An antibody Fv against a Paenibacillus GreA/GreB family elongation factor

The starting design is an antibody Fv whose heavy and light chains both sit against a GreA/GreB family elongation factor from Paenibacillus, possibly a single domain of it. Every structure and binding outcome here comes from computation, not from experiment.

Target sequence: MTHSLLLEGPRLQLLNQLVYFEDHRARFLDEHYPEQGQARSLVEKTLRIYASVLEDILEGVTFPDLHAIALIGSEIEIRYLDDGSRETYALVLPHAADPDIGRLSFLSPLGFQLLMARRGETYELDLPAGVVRVRIEGVRFTQGGETA

Starting design: VH: DVQLQESGPSLVKPSQTLSLTCSVTGDSSMLKFLSWIRKFPGNRLEYMGFVSEYGFTLYNPSLKSRISITRDTSKNQYYLDLNSVTTEDTATYYCANGLDDYWGQGTLVTVSA VL: DIVLTQSPATLSVTPGNSVSLSCRASQSVGRMLHWYQQKSHESPRLLIKYATQLVSGIPSRFSGSGSGTDFTLSINSVETEDFGMYFCQQAISQLPTFGGGTKLEIK

Modelled complex:
Amino acid sequence: MTHSLLLEGPRLQLLNQLVYFEDHRARFLDEHYPEQGQARSLVEKTLRIYASVLEDILEGVTFPDLHAIALIGSEIEIRYLDDGSRETYALVLPHAADPDIGRLSFLSPLGFQLLMARRGETYELDLPAGVVRVRIEGVRFTQGGETA
Amino acid sequence: DVQLQESGPSLVKPSQTLSLTCSVTGDSSMLKFLSWIRKFPGNRLEYMGFVSEYGFTLYNPSLKSRISITRDTSKNQYYLDLNSVTTEDTATYYCANGLDDYWGQGTLVTVSA
Amino acid sequence: DIVLTQSPATLSVTPGNSVSLSCRASQSVGRMLHWYQQKSHESPRLLIKYATQLVSGIPSRFSGSGSGTDFTLSINSVETEDFGMYFCQQAISQLPTFGGGTKLEIK
Repeated sequence: MTHSLLLEGPRLQLLNQLVYFEDHRARFLDEHYPEQGQARSLVEKTLRIYASVLEDILEGVTFPDLHAIALIGSEIEIRYLDDGSRETYALVLPHAADPDIGRLSFLSPLGFQLLMARRGETYELDLPAGVVRVRIEGVRFTQGGETA
Repeated sequence: DVQLQESGPSLVKPSQTLSLTCSVTGDSSMLKFLSWIRKFPGNRLEYMGFVSEYGFTLYNPSLKSRISITRDTSKNQYYLDLNSVTTEDTATYYCANGLDDYWGQGTLVTVSA
Repeated sequence: DIVLTQSPATLSVTPGNSVSLSCRASQSVGRMLHWYQQKSHESPRLLIKYATQLVSGIPSRFSGSGSGTDFTLSINSVETEDFGMYFCQQAISQLPTFGGGTKLEIK
């Protein structure tokens, strides 16, 4: 009971994302990747995997916990392994991105590599000027990841 | 190994679009990012922007909507377009992957009436 | 935006002496700070990556130190081929930025 009630609002948001990417994936891809090519194919594949992750969460049969994996709408705290410094980002759809306040498009290099990252895991993230090594210290699904 | 070479006009008139090409030879699958960087006459470097191997672009805010970086993977070429240039855009332009230390030789573009 | 302030802007040195070049970041960049050299009419060359890692092929008289906001490039016993521009670059954000540069010139 308590577990189900905690997920009611987030479940609706995840369902809206799933329906959006199932029904409008081609339109989204046409808008952001109008030409056929490797980038479009990779993003399309990633969105299909993401939809499968959303289905698993919504079914409740297996865990990832809603707060155990980075989703569109998650706030993600990362710790840089080299010096222990921390940053928090919100993972968002492209139109909602604002790098100045840490709102990352999931299509950006940082955002794309954080999508579906698991709390407590370590990742090497490829950025334009270097590779950073990070641990995901926290993931919190919020209401900031609304679809357009 | 990867080699980069810039090409394009050396002289552009104010208000026109500066268009440059970066040609990549060697194993281009080694480039996760291709960047454009310019050096002004006063020896200041400016990171202009990049395109990722998956086509994402991010640009220096100082260039706003004037800049476009694109690529053609079938030709192993990358393109820089800078619209509405002024004399302040006179610089040597480089395509690069800085962390792997791949740089073109640079091309000087002068913006002059 | 992360601003990198390099000092001094110009450093005059007699060959054989040692120098230190400073780069200060407006906010922490961890160790995600690189040093480049650019001589006249050449492309930039990577010297130090990740604050302290000397790039293969770069002379051992170059070294880097620092983390967070304060970084130093040191050149022990400057040689005549070392004169030119030196730039730091932060690599922690998705959009890298360069410092304003330090010109190393003969005294």

Numbering runs sequentially along each chain, without an antibody scheme. The two chains surround the target stretch from Asp126 to Val132. Heavy Phe33 and Phe50 lie against target Pro109 and Pro128, heavy Lys32 forms a salt bridge with target Asp126, and light His34 and Tyr50 hydrogen-bond to the stretch's backbone. Heavy Phe56 and light Gln94 meet target residues Leu107 to Leu110, while light Arg31 pairs with target Asp82. Each trial edits the template, meaning the best design so far, and is compared with it.

1. What does heavy Phe33Met do? Predicted affinity decreases sharply. The phenylalanine rests against target Pro109, Asp126, Leu127 and Pro128, whereas the methionine variant cannot be placed reliably on the target. A flexible chain may be a poor substitute for a flat ring against two prolines.

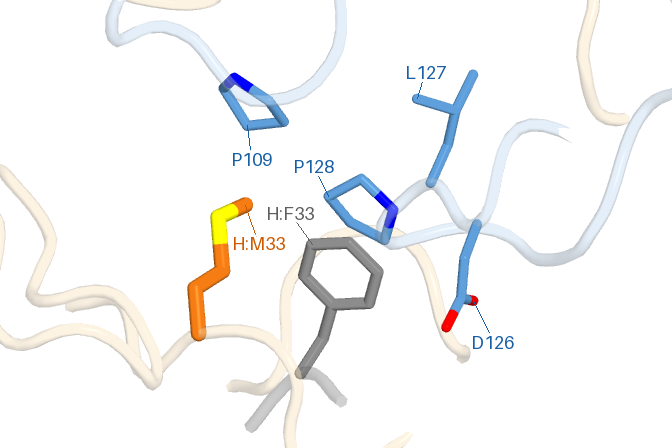
Heavy Phe33Met beside target Pro109, Asp126, Leu127 and Pro128, with the old side chain gray, the new one orange and target residues blue. Only one of the repeated predictions is pictured each time, with dashes for its possible hydrogen bonds; the text counts only contacts that most of the models share.

2. How does heavy Phe56Val fare? It ranks far lower. Valine still touches target Leu107, Ser108 and Pro109, as phenylalanine does, but light Gln94 loses its hydrogen bond to target Ser108. The short, branched side chain probably covers this segment less fully than a ring.

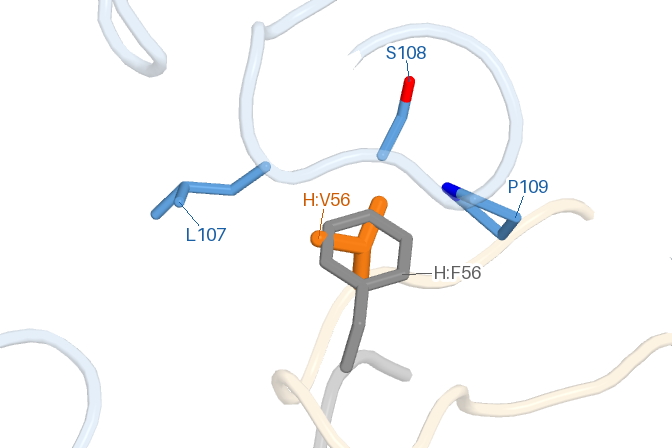
Heavy Phe56Val with target Leu107, Ser108 and Pro109.

3. What follows from heavy Phe56Tyr? Predicted affinity increases, and this design becomes the template. Tyrosine keeps the contacts with target Leu107, Ser108 and Pro109, so the contacts alone do not explain the gain. Its hydroxyl may suit a partly exposed site while the ring preserves the packing.

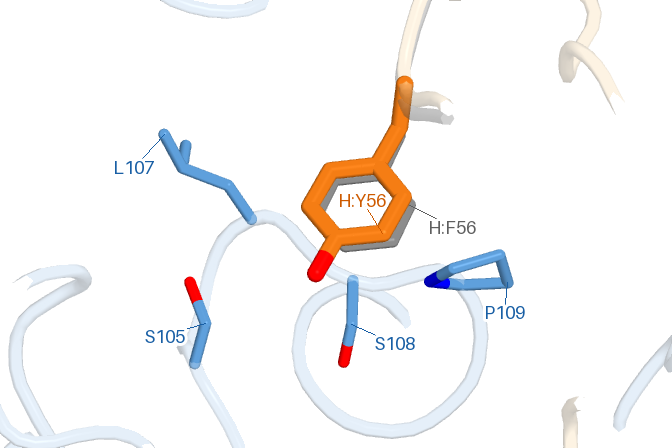
Heavy Phe56Tyr with target Ser105, Leu107, Ser108 and Pro109.

4. Where does heavy Phe33Gln rank? It comes out far behind in the prediction. The ring that meets target Pro109 and Asp126 to Pro128 is gone, and no dependable bound arrangement emerges. Since polar glutamine and nonpolar methionine both fare badly, aromatic shape seems to matter here.

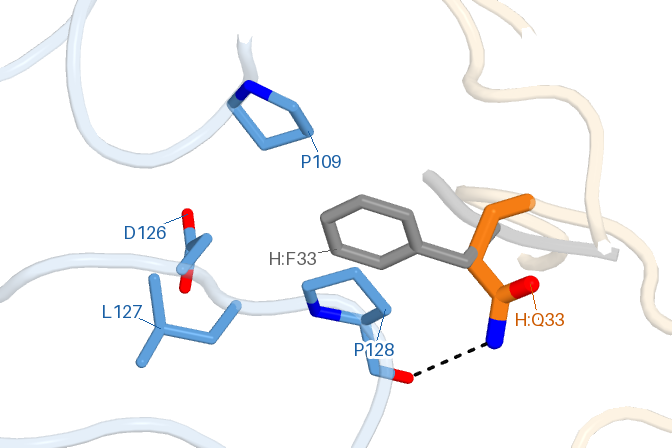
Heavy Phe33Gln with target Pro109, Asp126, Leu127 and Pro128.

5. What is the effect of light Arg31Tyr + Tyr50Ile + Gln94Asn? Predicted affinity decreases greatly. Light Tyr31 contacts only target Asp83, adding a backbone hydrogen bond, where arginine also reaches Asp82. Light Ile50 touches target Asp82 but gives up Gly130 and the hydrogen bond to Val131's backbone. Light Asn94, one carbon shorter than glutamine, loses the hydrogen bonds to target Ser108 and Leu110's backbone. The lost bonds are a plausible cause, though no edit is isolated.

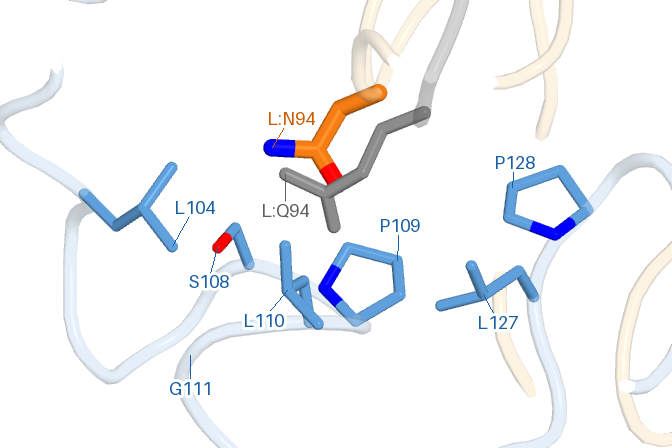
Light Gln94Asn with target residues including Ser108, Pro109 and Leu110.

6. How does heavy Ser52Thr compare? It ranks about level, so the template stays. Both small side chains only graze target Pro109. Hydrogen bonds appear from heavy Tyr54 to the backbone of target Leu107 and Ser108, and from light Ser28 to target Asp83, yet bring no clear predicted benefit.

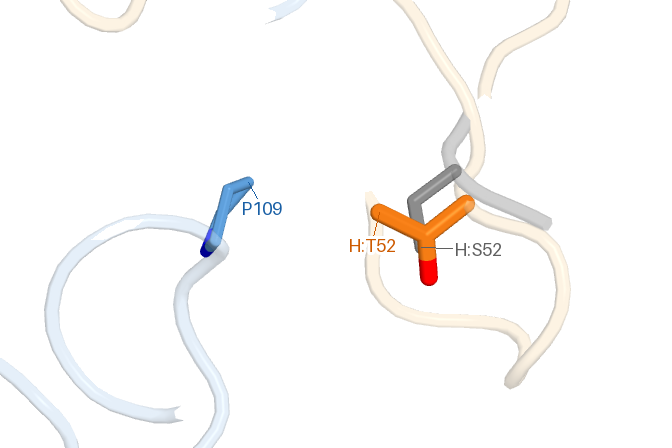
Heavy Ser52Thr with target Pro109.

7. What does heavy Ser52Trp do? It comes out ahead in the prediction and is carried forward. Where serine scarcely reaches target Pro109, tryptophan lies against Ser108, Pro109 and Phe112. Light Ser28 also gains a hydrogen bond to target Asp83. That bond appears with threonine too, so the likelier explanation is the broad indole ring covering a largely nonpolar patch.

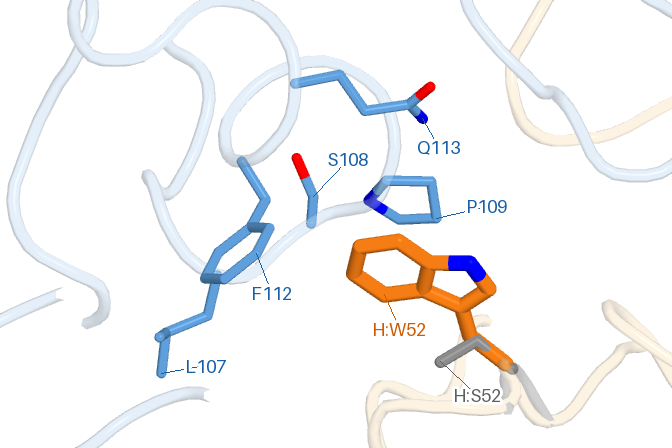
Heavy Ser52Trp with target Leu107, Ser108, Pro109, Phe112 and Gln113.

8. How does heavy Tyr56Gly + light Ser28Val + light Gly30Arg fare? The combination ranks much lower. Glycine removes the heavy-chain ring from target Leu107 to Pro109, and light Val28 loses serine's hydrogen bond to target Asp83. Light Arg30, replacing a glycine with little contact, gains salt bridges to target Asp83 and Glu87 and hydrogen bonds to Ser85 and Arg86's backbone. Meanwhile, light Arg31 and Met32 lose packing. The losses apparently outweigh the new polar contacts, but each edit's share is unknown.

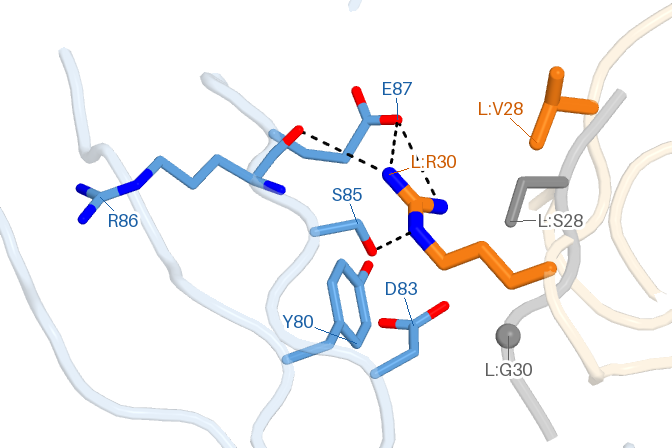
Light Ser28Val + Gly30Arg with target Tyr80, Asp83, Ser85, Arg86 and Glu87.

9. What happens with heavy Trp52Lys? Predicted affinity decreases steeply. The ring against target Ser108, Pro109 and Phe112 is removed, and the variant's placement becomes uncertain. Since small serine and threonine are tolerated here, putting a charge beside a nonpolar patch may add to the cost of losing the ring.

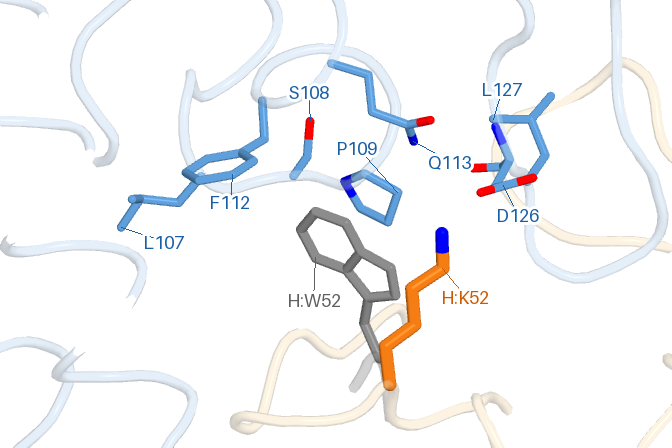
Heavy Trp52Lys, laid onto the earlier design's pose, with target residues including Ser108, Pro109 and Phe112.

10. Where does light Arg31Asn rank? It is roughly even with the template and is not kept. Asparagine touches target Asp82 just as arginine does. Heavy Tyr54 gains contact with target Phe112, while light Ser28 loses its bond to target Asp83. The positive charge appears dispensable despite the acidic neighbours.

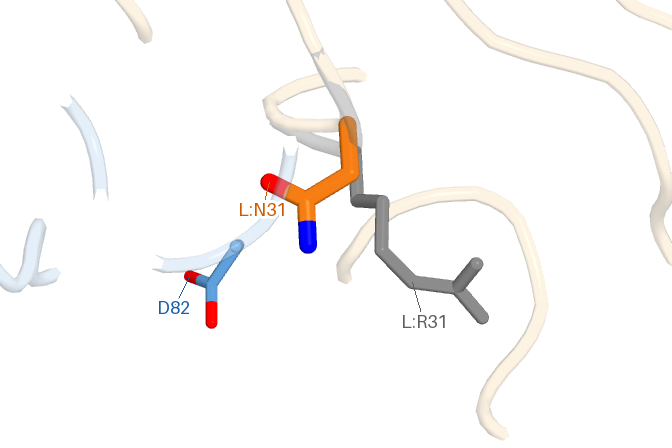
Light Arg31Asn with target Asp82.

11. What comes of heavy Trp52Phe + heavy Gly55Met + light Pro96Met? This design falls far behind in the prediction. In the template, heavy Trp52 covers target Ser108, Pro109 and Phe112, heavy Gly55 skims target Tyr33 and Ala39, and light Pro96 rests on target Pro128 and Ala129. The variant has no trustworthy modelled placement, so contacts cannot show whether the smaller ring, the added bulk or the lost proline rigidity is responsible.

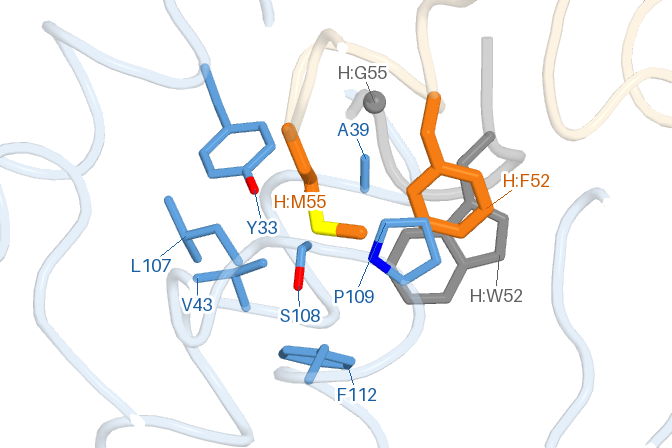
Heavy Trp52Phe + Gly55Met with target residues including Tyr33, Ala39, Pro109 and Phe112.

12. How does heavy Lys32Ala + heavy Gly55Ser + light Gly30Phe compare? It ranks far lower. Alanine loses the salt bridge to target Asp126. In place of glycines that hardly reach the target, heavy Ser55 meets target Tyr33 and light Phe30 meets target Tyr80, Asp83 and Ser85. However, light Ser28 and Arg31 let go of target Asp83 and Asp82, respectively. The missing salt bridge and crowding in the light-chain loop are both possible causes.

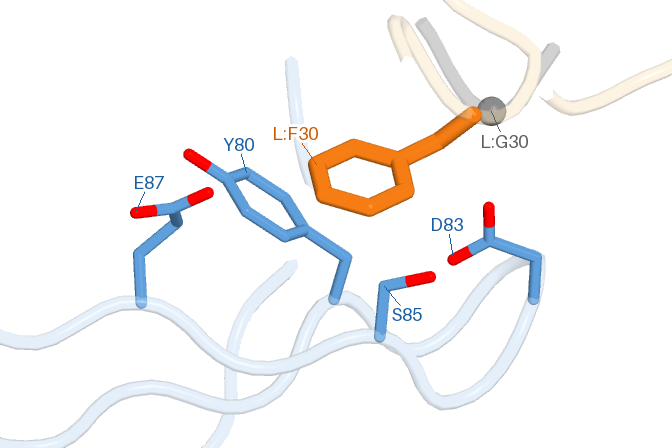
Light Gly30Phe with target Tyr80, Asp83, Ser85 and Glu87.

13. What is the effect of light Gly30Ser + Ala91Gly + Gln94Glu? Predicted affinity increases, and all three edits enter the template. Light Ser30 adds packing against target Tyr80 and a hydrogen bond to Asp83, which light Ser28 gives up. Light Gly91 loses most of alanine's contact with target Ala129. Light Glu94 keeps the packing and backbone bond at target Leu110 and restores a bond to Ser108 that the previous template lacks. A carboxylate may suit the backbone amides at the start of this target helix, but no edit can be credited alone.

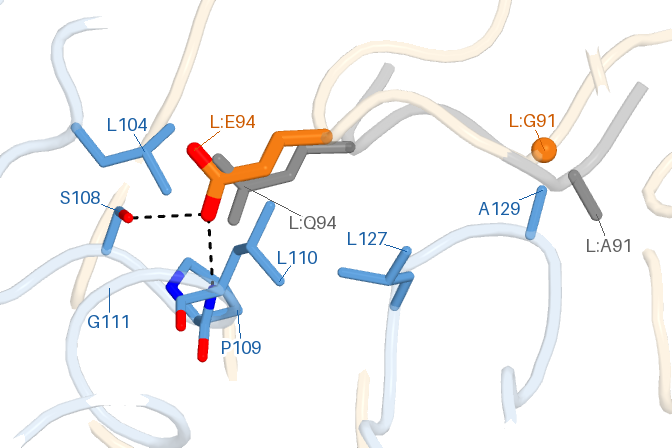
Light Ala91Gly + Gln94Glu with target residues including Ser108, Leu110, Leu127 and Ala129.

14. What does light Arg31Asn do on this template? Predicted affinity is essentially unchanged, and arginine stays. Either side chain rests against target Asp82. Light Ser28 regains its hydrogen bond to target Asp83, a contact that comes and goes without tracking the outcome.

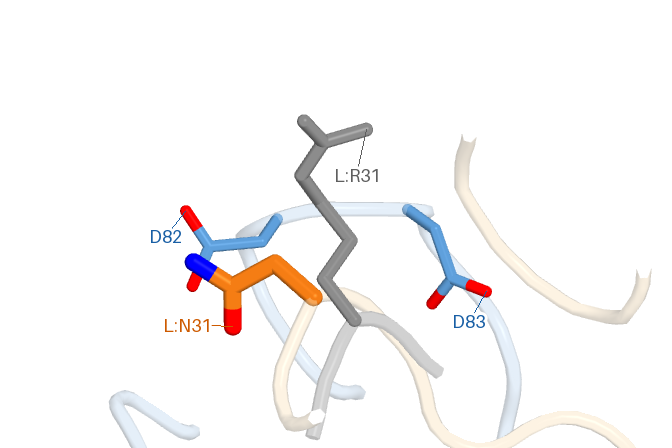
Light Arg31Asn with target Asp82 and Asp83.

15. How does light Arg31Lys fare? It ranks about the same and is not adopted. Lysine preserves both the positive charge and the contact with target Asp82, suggesting that arginine's guanidinium group offers nothing special here.

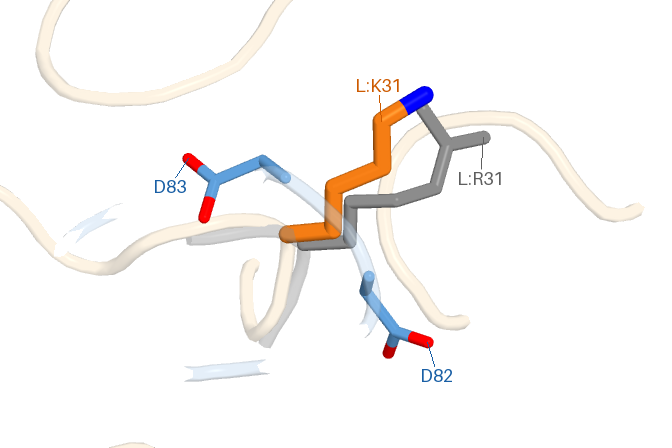
Light Arg31Lys with target Asp82 and Asp83.

The best design overall comes from trial 13 and carries heavy Ser52Trp + Phe56Tyr with light Gly30Ser + Ala91Gly + Gln94Glu. It ranks far higher than the starting design, and its interface is predicted with confidence.

Final design: VH: DVQLQESGPSLVKPSQTLSLTCSVTGDSSMLKFLSWIRKFPGNRLEYMGFVWEYGYTLYNPSLKSRISITRDTSKNQYYLDLNSVTTEDTATYYCANGLDDYWGQGTLVTVSA VL: DIVLTQSPATLSVTPGNSVSLSCRASQSVSRMLHWYQQKSHESPRLLIKYATQLVSGIPSRFSGSGSGTDFTLSINSVETEDFGMYFCQQGISELPTFGGGTKLEIK

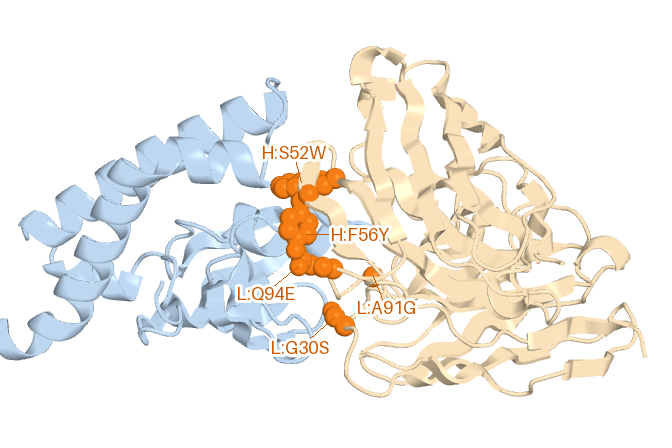
The whole final complex, with the target pale blue, the binder pale orange and side chains that differ from the start as orange spheres.

Against this target, the predictions favor aromatic side chains around its Pro109: phenylalanine at heavy 33, tryptophan at heavy 52 reaching target Phe112, and tyrosine at heavy 56 along target Leu107 and Ser108. On the light chain they favor Ser30, Gly91 and Glu94 as a set, with a small hydroxyl side chain at target Asp83 and an acceptor long enough to reach target Ser108 and Leu110.

The best design also retains heavy Lys32's salt bridge, the packing of heavy Phe50 and light Pro96 at target Pro128, and the bonds from light His34 and Tyr50 to the target backbone, although none is tested alone. Light 31 is permissive, taking arginine, lysine or asparagine about equally.

The predictions disfavor removing the rings at heavy 33 or 56 and placing lysine at heavy 52. Bulky residues at light 30 and a shorter one at light 94 deserve caution, though they appear only in combined edits. New contacts around target Asp83 do not rescue the designs that give up established ones elsewhere.